Designing an antibody Fv against a Streptomyces helicase associated domain

The target comes from a Streptomyces protein containing a helicase associated domain. Its sequence is: MFLRTRVLLPDSEIWLTGYNTLRTWVREHGHARVPSDTTVKSGDDDGTYGLGAWVSEQRRAFKAGTLKAWRVDLLNEVGMVWSVTRGSGGT

The starting design is an antibody Fv: VH: QVQLQQPGAELVKPGASVKLSCKASGYTFTGYEMNWVKQRPGQGLEWIGNILLIPDFANYNEKFKRKATLTVDTSSSTAYMQLSSLTSDDSAVYYCVRWGIVPVENQYWGQGTLVTVSA VL: DIVMTQAAPSVSVTPGESVSISCRSSKSLLSNSGNSLLYWFLQRPGQSPQLLIYRASNRASGVPDRFSGSGSGTAFTLRISRVEAEDVGVYYCLQEHNILGTFGAGTKLELK

Computed backbone of the complex, before any changes:
Amino acid sequence: MFLRTRVLLPDSEIWLTGYNTLRTWVREHGHARVPSDTTVKSGDDDGTYGLGAWVSEQRRAFKAGTLKAWRVDLLNEVGMVWSVTRGSGGT
Amino acid sequence: QVQLQQPGAELVKPGASVKLSCKASGYTFTGYEMNWVKQRPGQGLEWIGNILLIPDFANYNEKFKRKATLTVDTSSSTAYMQLSSLTSDDSAVYYCVRWGIVPVENQYWGQGTLVTVSA
Amino acid sequence: DIVMTQAAPSVSVTPGESVSISCRSSKSLLSNSGNSLLYWFLQRPGQSPQLLIYRASNRASGVPDRFSGSGSGTAFTLRISRVEAEDVGVYYCLQEHNILGTFGAGTKLELK
């Protein structure tokens, strides 16, 4: 029998790594239009984080209605663009 | 008009705890990213940490991890910082700051709460 | 563990002249975008801090063009031309890295 302790959110800690990476990227670039193949350095080692892929996953989950409400709120805070078109889409 | 409302002052005894409030008004409160900054009298600024939404996702300056606890009450649009085991070193003005991300220049500072720890 | 150093604790300037305030980081703040997450604030006596410069060289809205920021990597400068009485206060640099912020100790601007 497993006792489930409040190890809050192994999934949430993983998700927040992506969110914090996006937040930093947005503060550096001034927008959340992350190219789909974007990778960034992760931590002190030579590892990289697939930020472009992570952002695409959030859009997919949002379209499917499976993205948790608090995650939507955080992504809106950083100016997330939920609908992307190929080529020039905005003014 | 966006405003961050903080109590003006708190007088507390050494060894006690205090919970400082920061009430946001004047915009649709869709996120709860709030920063806290300490300034001792005649001293510089120190970043304490920030807090995201529920669940409590807070990032702390290592110096403050055992001193400060950040929380948020979404229903009242209020952020809180609890300071524990107060000493004279904790006597300071504490600001809450809504720090813009897009655009980054959108910043809203509270007027600060003066905490005085007096034996 | 980034340390921000403002080597001058104060500067004095004659009104109408120019002054520069320096800030150095213990590690490079250069990002993949070529931007550095380096900010300048002014705290006038009795007031909350006010953002002047973001991303090292961009003036915040409403900040006069006599304030300018420059530098990248580890060395940054805030230049104030035609200094006015309203410019008196303490100037802080702030770095942001991995969500965590670090202020410099501040440089007080005084008029002669």

Structures and effects on binding are all a model's predictions, and none has been measured. Numbering is sequential along each chain. Binder residues carry VH or VL, and all others belong to the target.

The Fv starts out over two helical stretches, L16 to H29 and A69 to V78. VH E33 forms a salt bridge with R23, VL E96 with R23 and R27, and VH R98 with E77. CDR-H2 lies against L16, Y19, W70 and L74, CDR-H3 reaches V26 and V78, and CDR-L1 covers E28 and H29. Each candidate is built on the incumbent, the best design so far, and compared with it.

What does VH V104W + VL S33T + VL L37Q do? It is predicted to bind far worse, and the starting design stays. VL L37 had rested on R27 and E28, VL S33 on H29, and VH V104 had grazed R27. The candidate has no reliable pose, so crowding by tryptophan or the loss of leucine's nonpolar surface can only be guesses.

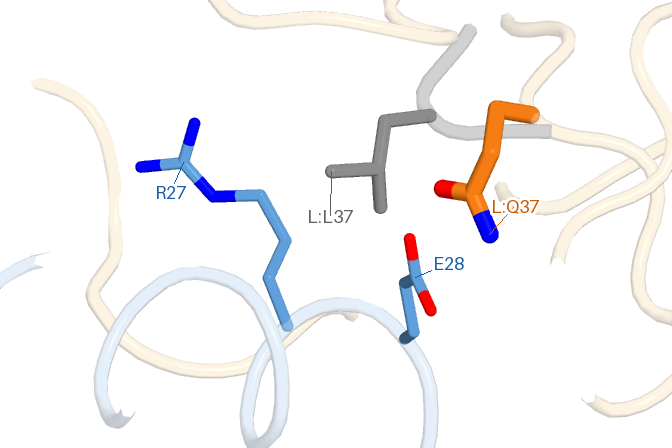
VL L37Q beside target R27 and E28, with the old side chain gray, the new one orange and target residues blue, as in all close-ups. These views use one predicted model apiece and draw its polar contacts as dashes; the text goes by what most predictions agree on, which may be fewer bonds.

How does VH P55Y + VH V102K + VL I99V fare? Predicted affinity rises, and this becomes the incumbent. In CDR-H2, proline touched W70, while the larger tyrosine covers L74 too, plausibly a better match for that hydrophobic patch. VH K102 gives up valine's close packing on V26 and V78, and VL V99 still meets N20 and R23. The pose also shifts, bringing the VH G31 backbone to E77, so credit is hard to assign.

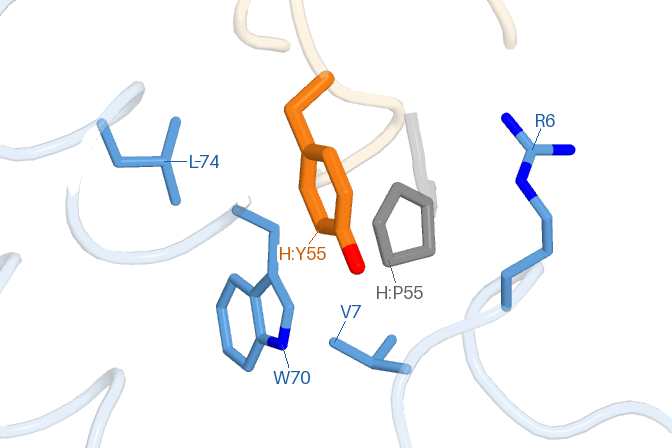
VH P55Y near target W70 and L74, with the old binder laid onto the new pose.

And VH D56G + VL S31G + VL N32S + VL N35I? The candidate is expected to be a stronger binder, and all four mutations are kept. In CDR-L1, VL I35 packs against E28 where asparagine hydrogen bonded to its backbone. The other mutated positions make little or no contact. Nearby, VH Y55 gains a hydrogen bond to D73, perhaps because glycine next door lets the loop settle differently.

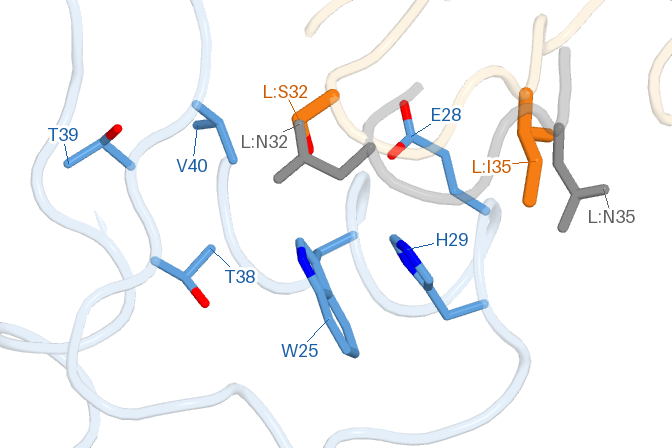
VL N32S + VL N35I among target W25, E28, H29, T39 and V40.

What comes of VH P103N alone? It is predicted to boost binding and is carried forward. Neither residue at this CDR-H3 position has a lasting target contact, but its neighbors respond: the VH I101 backbone bonds to R27 and VH K102 packs on V78, although VH E33 loses a salt bridge to R27. Removing proline's rigid ring probably lets the loop fit more closely.

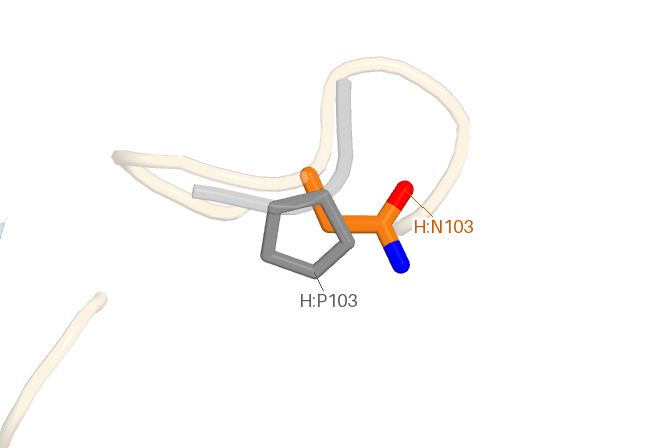
VH P103N, with no target residue close enough to be drawn.

What about VH L52S + VH N59S + VH I101L + VL K27N? Predicted affinity falls, so the incumbent stands. VH S52 bonds to E77 in place of leucine's packing on R23, and VH L101 also moves from R23 toward E77. VH S59 loses asparagine's hydrogen bond to N20, and VL N27 loses lysine's salt bridge to D44. The weaker coverage of N20 and R23 may contribute.

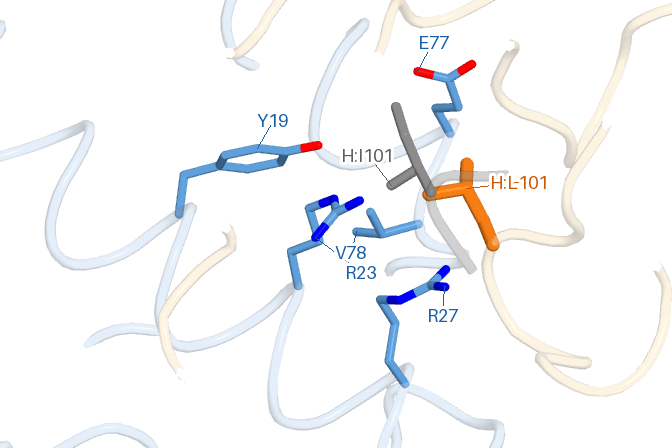
VH I101L among target Y19, R23, R27, E77 and V78.

Where does VH I54K + VH W99E + VL G31N lead? This is expected to be a much weaker binder and is dropped. VH I54 had packed on L74 and E77, while VH W99 only brushed R27 and VL G31 only brushed E28. Lysine near E77 and glutamate near R27 look complementary, yet no dependable pose emerges. Replacing hydrophobic side chains with charges may disturb the loops.

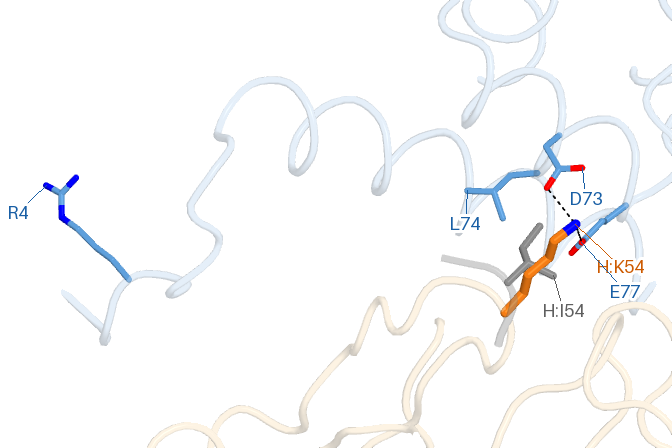
VH I54K near target D73, L74 and E77.

How does VH K102R + VL L37P + VL Y39F compare? It is predicted to diminish binding sharply and is set aside. VH R102 keeps lysine's contacts with V26 and V78 but not E77, and VL F39 loses a faint touch on R27. VL P37 hardly reaches E28, where leucine packed on both R27 and E28. That lost packing, with proline's backbone constraint, is a likely cause.

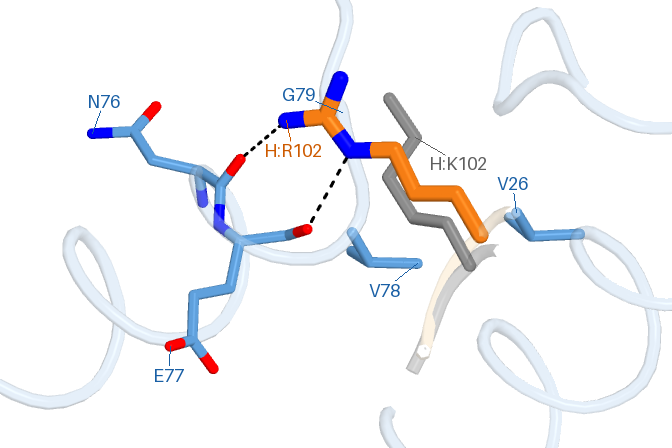
VH K102R beside target V26, E77 and V78.

What happens on reverting with VH G56D + VH K102V + VL V99I? Predicted affinity is about the same, and the incumbent remains. VH V102 packs on V26 and V78 as lysine did, trading E77 for G30. VL I99 meets N20 and R23 just as valine did, and VH D56 stays clear of the target. This suggests that these positions contributed little to the earlier gains.

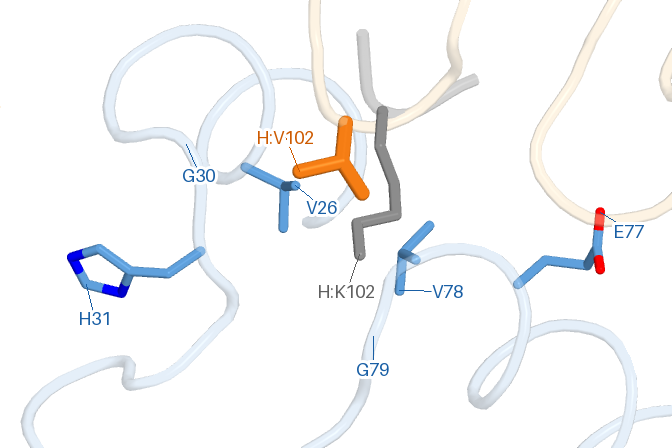
VH K102V among target V26, G30, E77 and V78.

What does VH W99Q + VH K102V + VH V104P do to CDR-H3? Predicted binding is essentially unchanged, and nothing is adopted. VH Q99 lies closer against R27 than tryptophan did, VH P104 keeps valine's contact there, and VH V102 holds V26 and V78. VH E33 regains its salt bridge to R27 while VL S32 loses hydrogen bonding to E28, which may balance out.

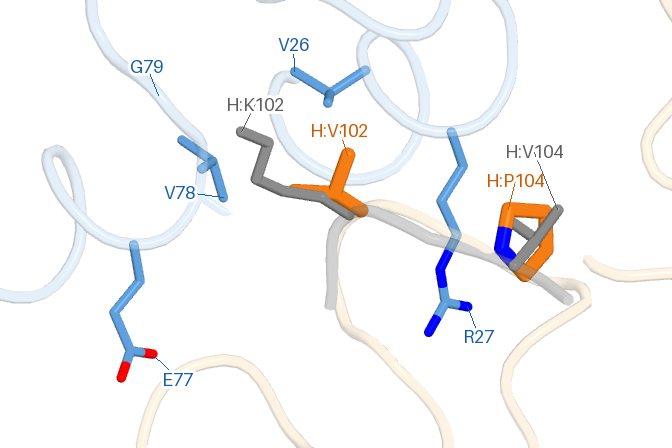
VH K102V + VH V104P near target V26, R27 and V78.

And VH Y55M + VH W99Y + VL R55W + VL V99Y? Predicted affinity falls steeply, and the candidate is discarded. Methionine cannot supply the hydrogen bond from VH Y55 to D73. Bulky rings replace VL R55, which bonded to the R27 backbone, and VL V99, which sat against N20 and R23. With no trustworthy pose, the cause remains open.

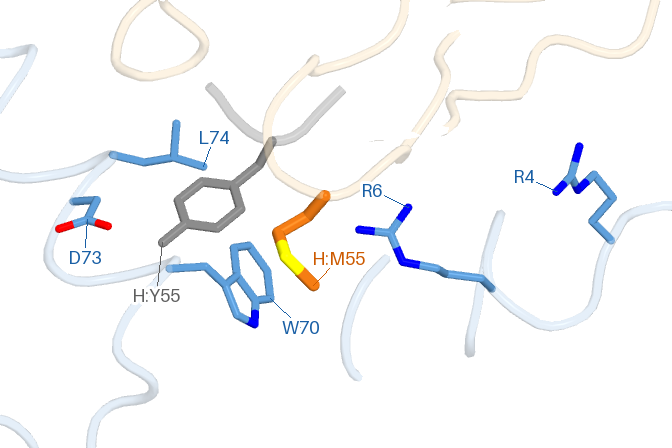
VH Y55M near target W70, D73 and L74.

How does VH G31A + VH L52H + VL K27F + VL R55I turn out? It is predicted to bind worse and is not kept. VH A31 retains the backbone bond to E77, and VH H52 leaves R23 for L74 and E77. VL F27 swaps the D44 salt bridge for packing along K41 to D45, while VL I55 cannot make arginine's bond to the R27 backbone. The new packing apparently fails to repay the lost polar contacts.

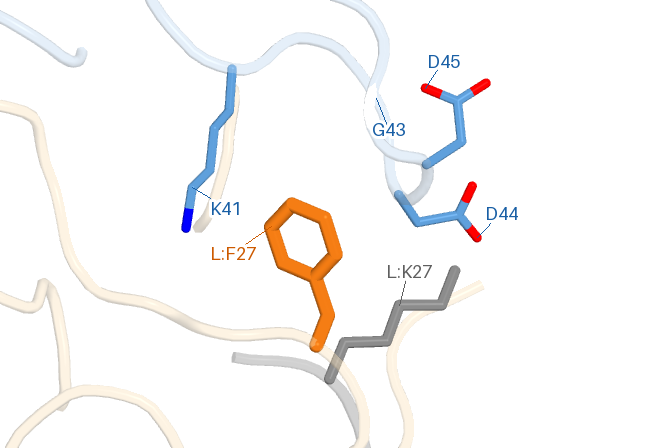
VL K27F beside target K41, G43, D44 and D45.

What follows from VH L53P + VH Y55S + VH V104P + VL E96D? A weaker binder is expected, so the incumbent holds. VH S55 bonds to E77 but abandons tyrosine's packing on W70, D73 and L74, and VH P53 makes only glancing contact. VL D96 preserves the R27 salt bridge, but VH P104 draws away from R27, and the backbones of VH G100 and VH I101 release it. Either the aromatic packing or those backbone bonds could be the decisive loss.

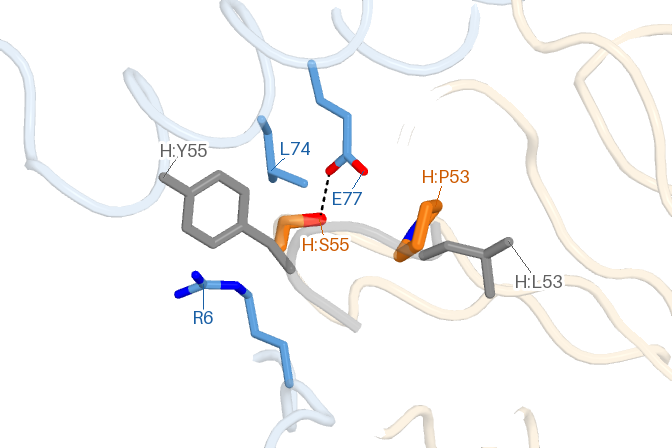
VH Y55S + VH L53P near target L74 and E77, with the old binder laid onto the new pose.

What about VH G31K + VH I101M + VH K102H + VH V104F? The candidate is predicted to bind much worse and goes no further. VH K31 turns a backbone bond to E77 into a salt bridge, VH H102 bonds to the E77 backbone, and VH F104 still meets R27. VH M101, however, moves to Y19 and E77, giving up R23 and the backbone bond to R27. That may matter, though the contacts hardly explain so large a drop.

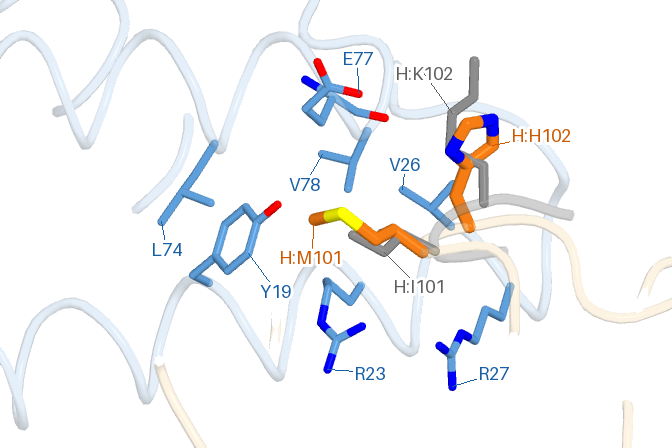
VH K102H + VH I101M among target Y19, R23, V26, R27, E77 and V78.

What does VH L52Y do by itself? Predicted affinity holds level, and leucine stays. Tyrosine keeps the contact with R23, adds Y19 and L74, and hydrogen bonds to N20. There seems to be room for a ring here, but extra contacts need not improve the prediction.

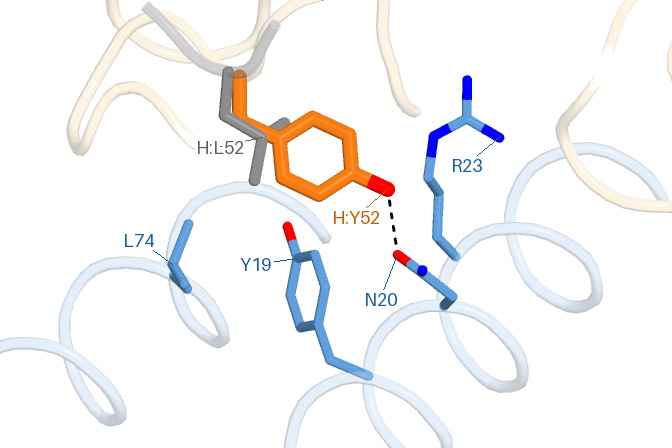
VH L52Y among target Y19, N20, R23 and L74.

How does VH G31L + VL E96Y + VL V99I fare? It is predicted to diminish binding greatly and is rejected. VL Y96 still lies against R27 but lacks the charge for glutamate's salt bridge. VH L31 loses the backbone bond to E77, and VH I101 its bond to R27. VL I99 keeps valine's contacts and appeared in an unchanged candidate earlier, so the other two mutations are likelier causes.

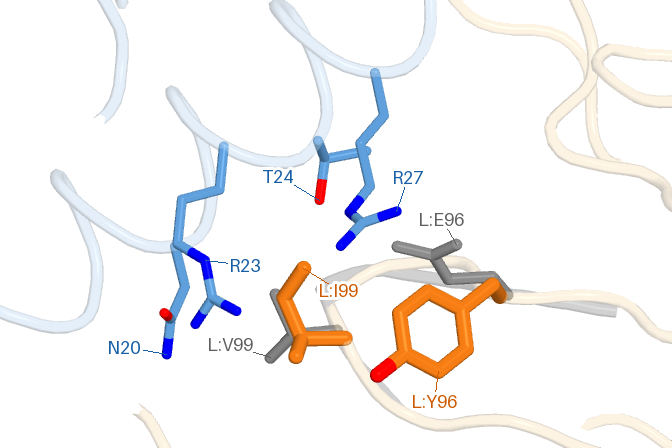
VL V99I + VL E96Y beside target N20, R23, T24 and R27.

And VH L53R + VH F57Y + VL Y39F? This is predicted to bind better and becomes the incumbent. Leucine had no steady partner, whereas VH R53 forms a salt bridge with E77. VH Y57 keeps L16 but turns from W70 and L74 toward Y19 and N20, hydrogen bonding to N20. VL F39 is out of contact, so the two CDR-H2 mutations probably supply the gain.

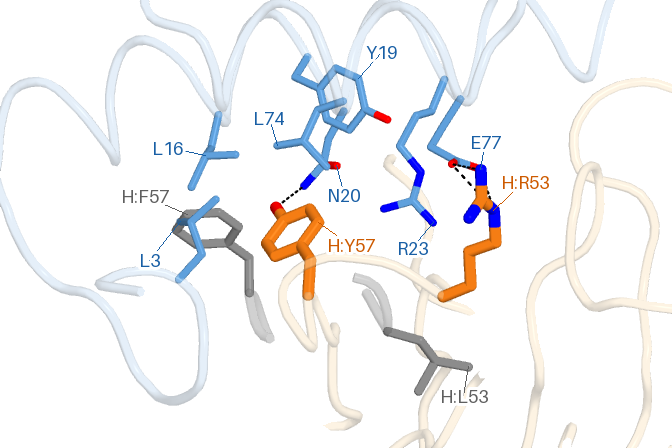
VH F57Y + VH L53R near target L16, Y19, N20 and E77.

Where does VH Y55L + VH I101N + VL N98G lead? Predicted affinity falls a long way, and the incumbent is retained. VH L55 keeps W70 but loses L74 and D73, consistent with a need for tyrosine's reach and hydroxyl. VH N101 still contacts R27 and V78, while VL G98 loses a backbone bond to T24. VH R53 also stops packing on E77, so the damage may be shared.

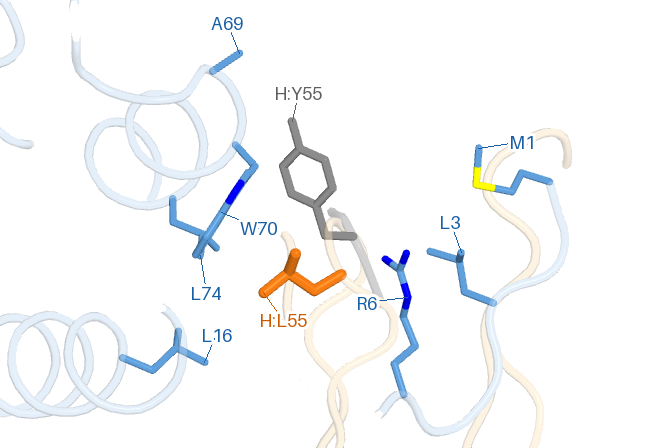
VH Y55L near target W70 and L74.

What comes of VH R53L + VH K102V + VH V104P? It is expected to be a weaker binder and is not adopted. VH L53 loses the E77 salt bridge, while VH V102 adds packing on G30 and V78 and VH P104 stays on R27. Those two CDR-H3 mutations were together in an unchanged candidate earlier, which points to the missing arginine as the cost.

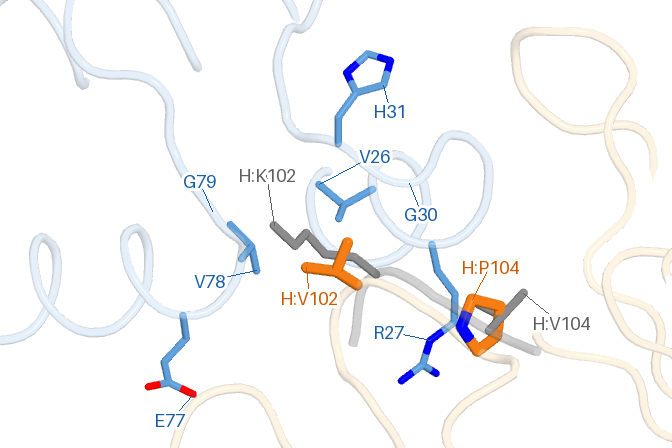
VH K102V + VH V104P near target V26, R27, G30 and V78.

The best design overall carries VH L53R + VH P55Y + VH D56G + VH F57Y + VH V102K + VH P103N + VL S31G + VL N32S + VL N35I + VL Y39F + VL I99V. It is predicted to bind far better than the start, with a confidently modelled interface: VH: QVQLQQPGAELVKPGASVKLSCKASGYTFTGYEMNWVKQRPGQGLEWIGNILRIYGYANYNEKFKRKATLTVDTSSSTAYMQLSSLTSDDSAVYYCVRWGIKNVENQYWGQGTLVTVSA VL: DIVMTQAAPSVSVTPGESVSISCRSSKSLLGSSGISLLFWFLQRPGQSPQLLIYRASNRASGVPDRFSGSGSGTAFTLRISRVEAEDVGVYYCLQEHNVLGTFGAGTKLELK

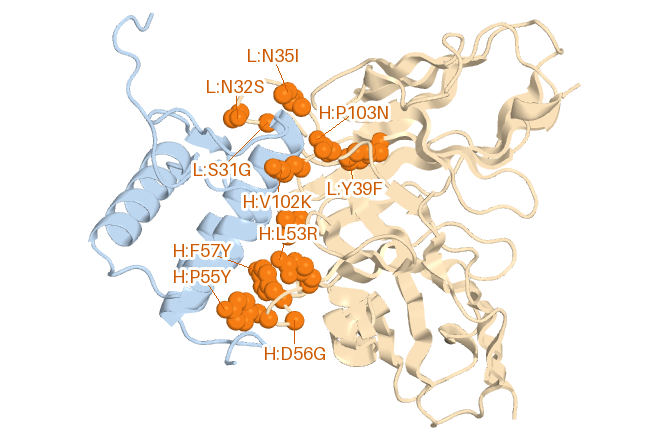
The final complex, with the target pale blue, the binder pale orange and side chains that differ from the start as orange spheres.

What does this target want from a binder? The predictions favor surrounding R23 and R27 with acidic side chains at VH 33 and VL 96, backed by bonds to R27 from the backbone of VH G100 and VH I101. Asparagine in place of proline at VH 103 seems to help that loop fit, and is the only gain isolated to one mutation. In CDR-H2, they favor arginine at VH 53 for E77, isoleucine at VH 54 and tyrosine at VH 55 for the W70, D73 and L74 patch, and tyrosine at VH 57 for L16, Y19 and N20. Around R27 and E28, they favor nonpolar VL I35 and VL L37, with VL R55 bonding to the target backbone.

There is latitude for leucine or tyrosine at VH 52, lysine or valine at VH 102, and valine or isoleucine at VL 99. The predictions argue against removing the charge at VH 53 or VL 96, enlarging VH G31, or replacing VH Y55, VH I101, VL L37 or VL R55, although each of these warnings rests on candidates with several mutations.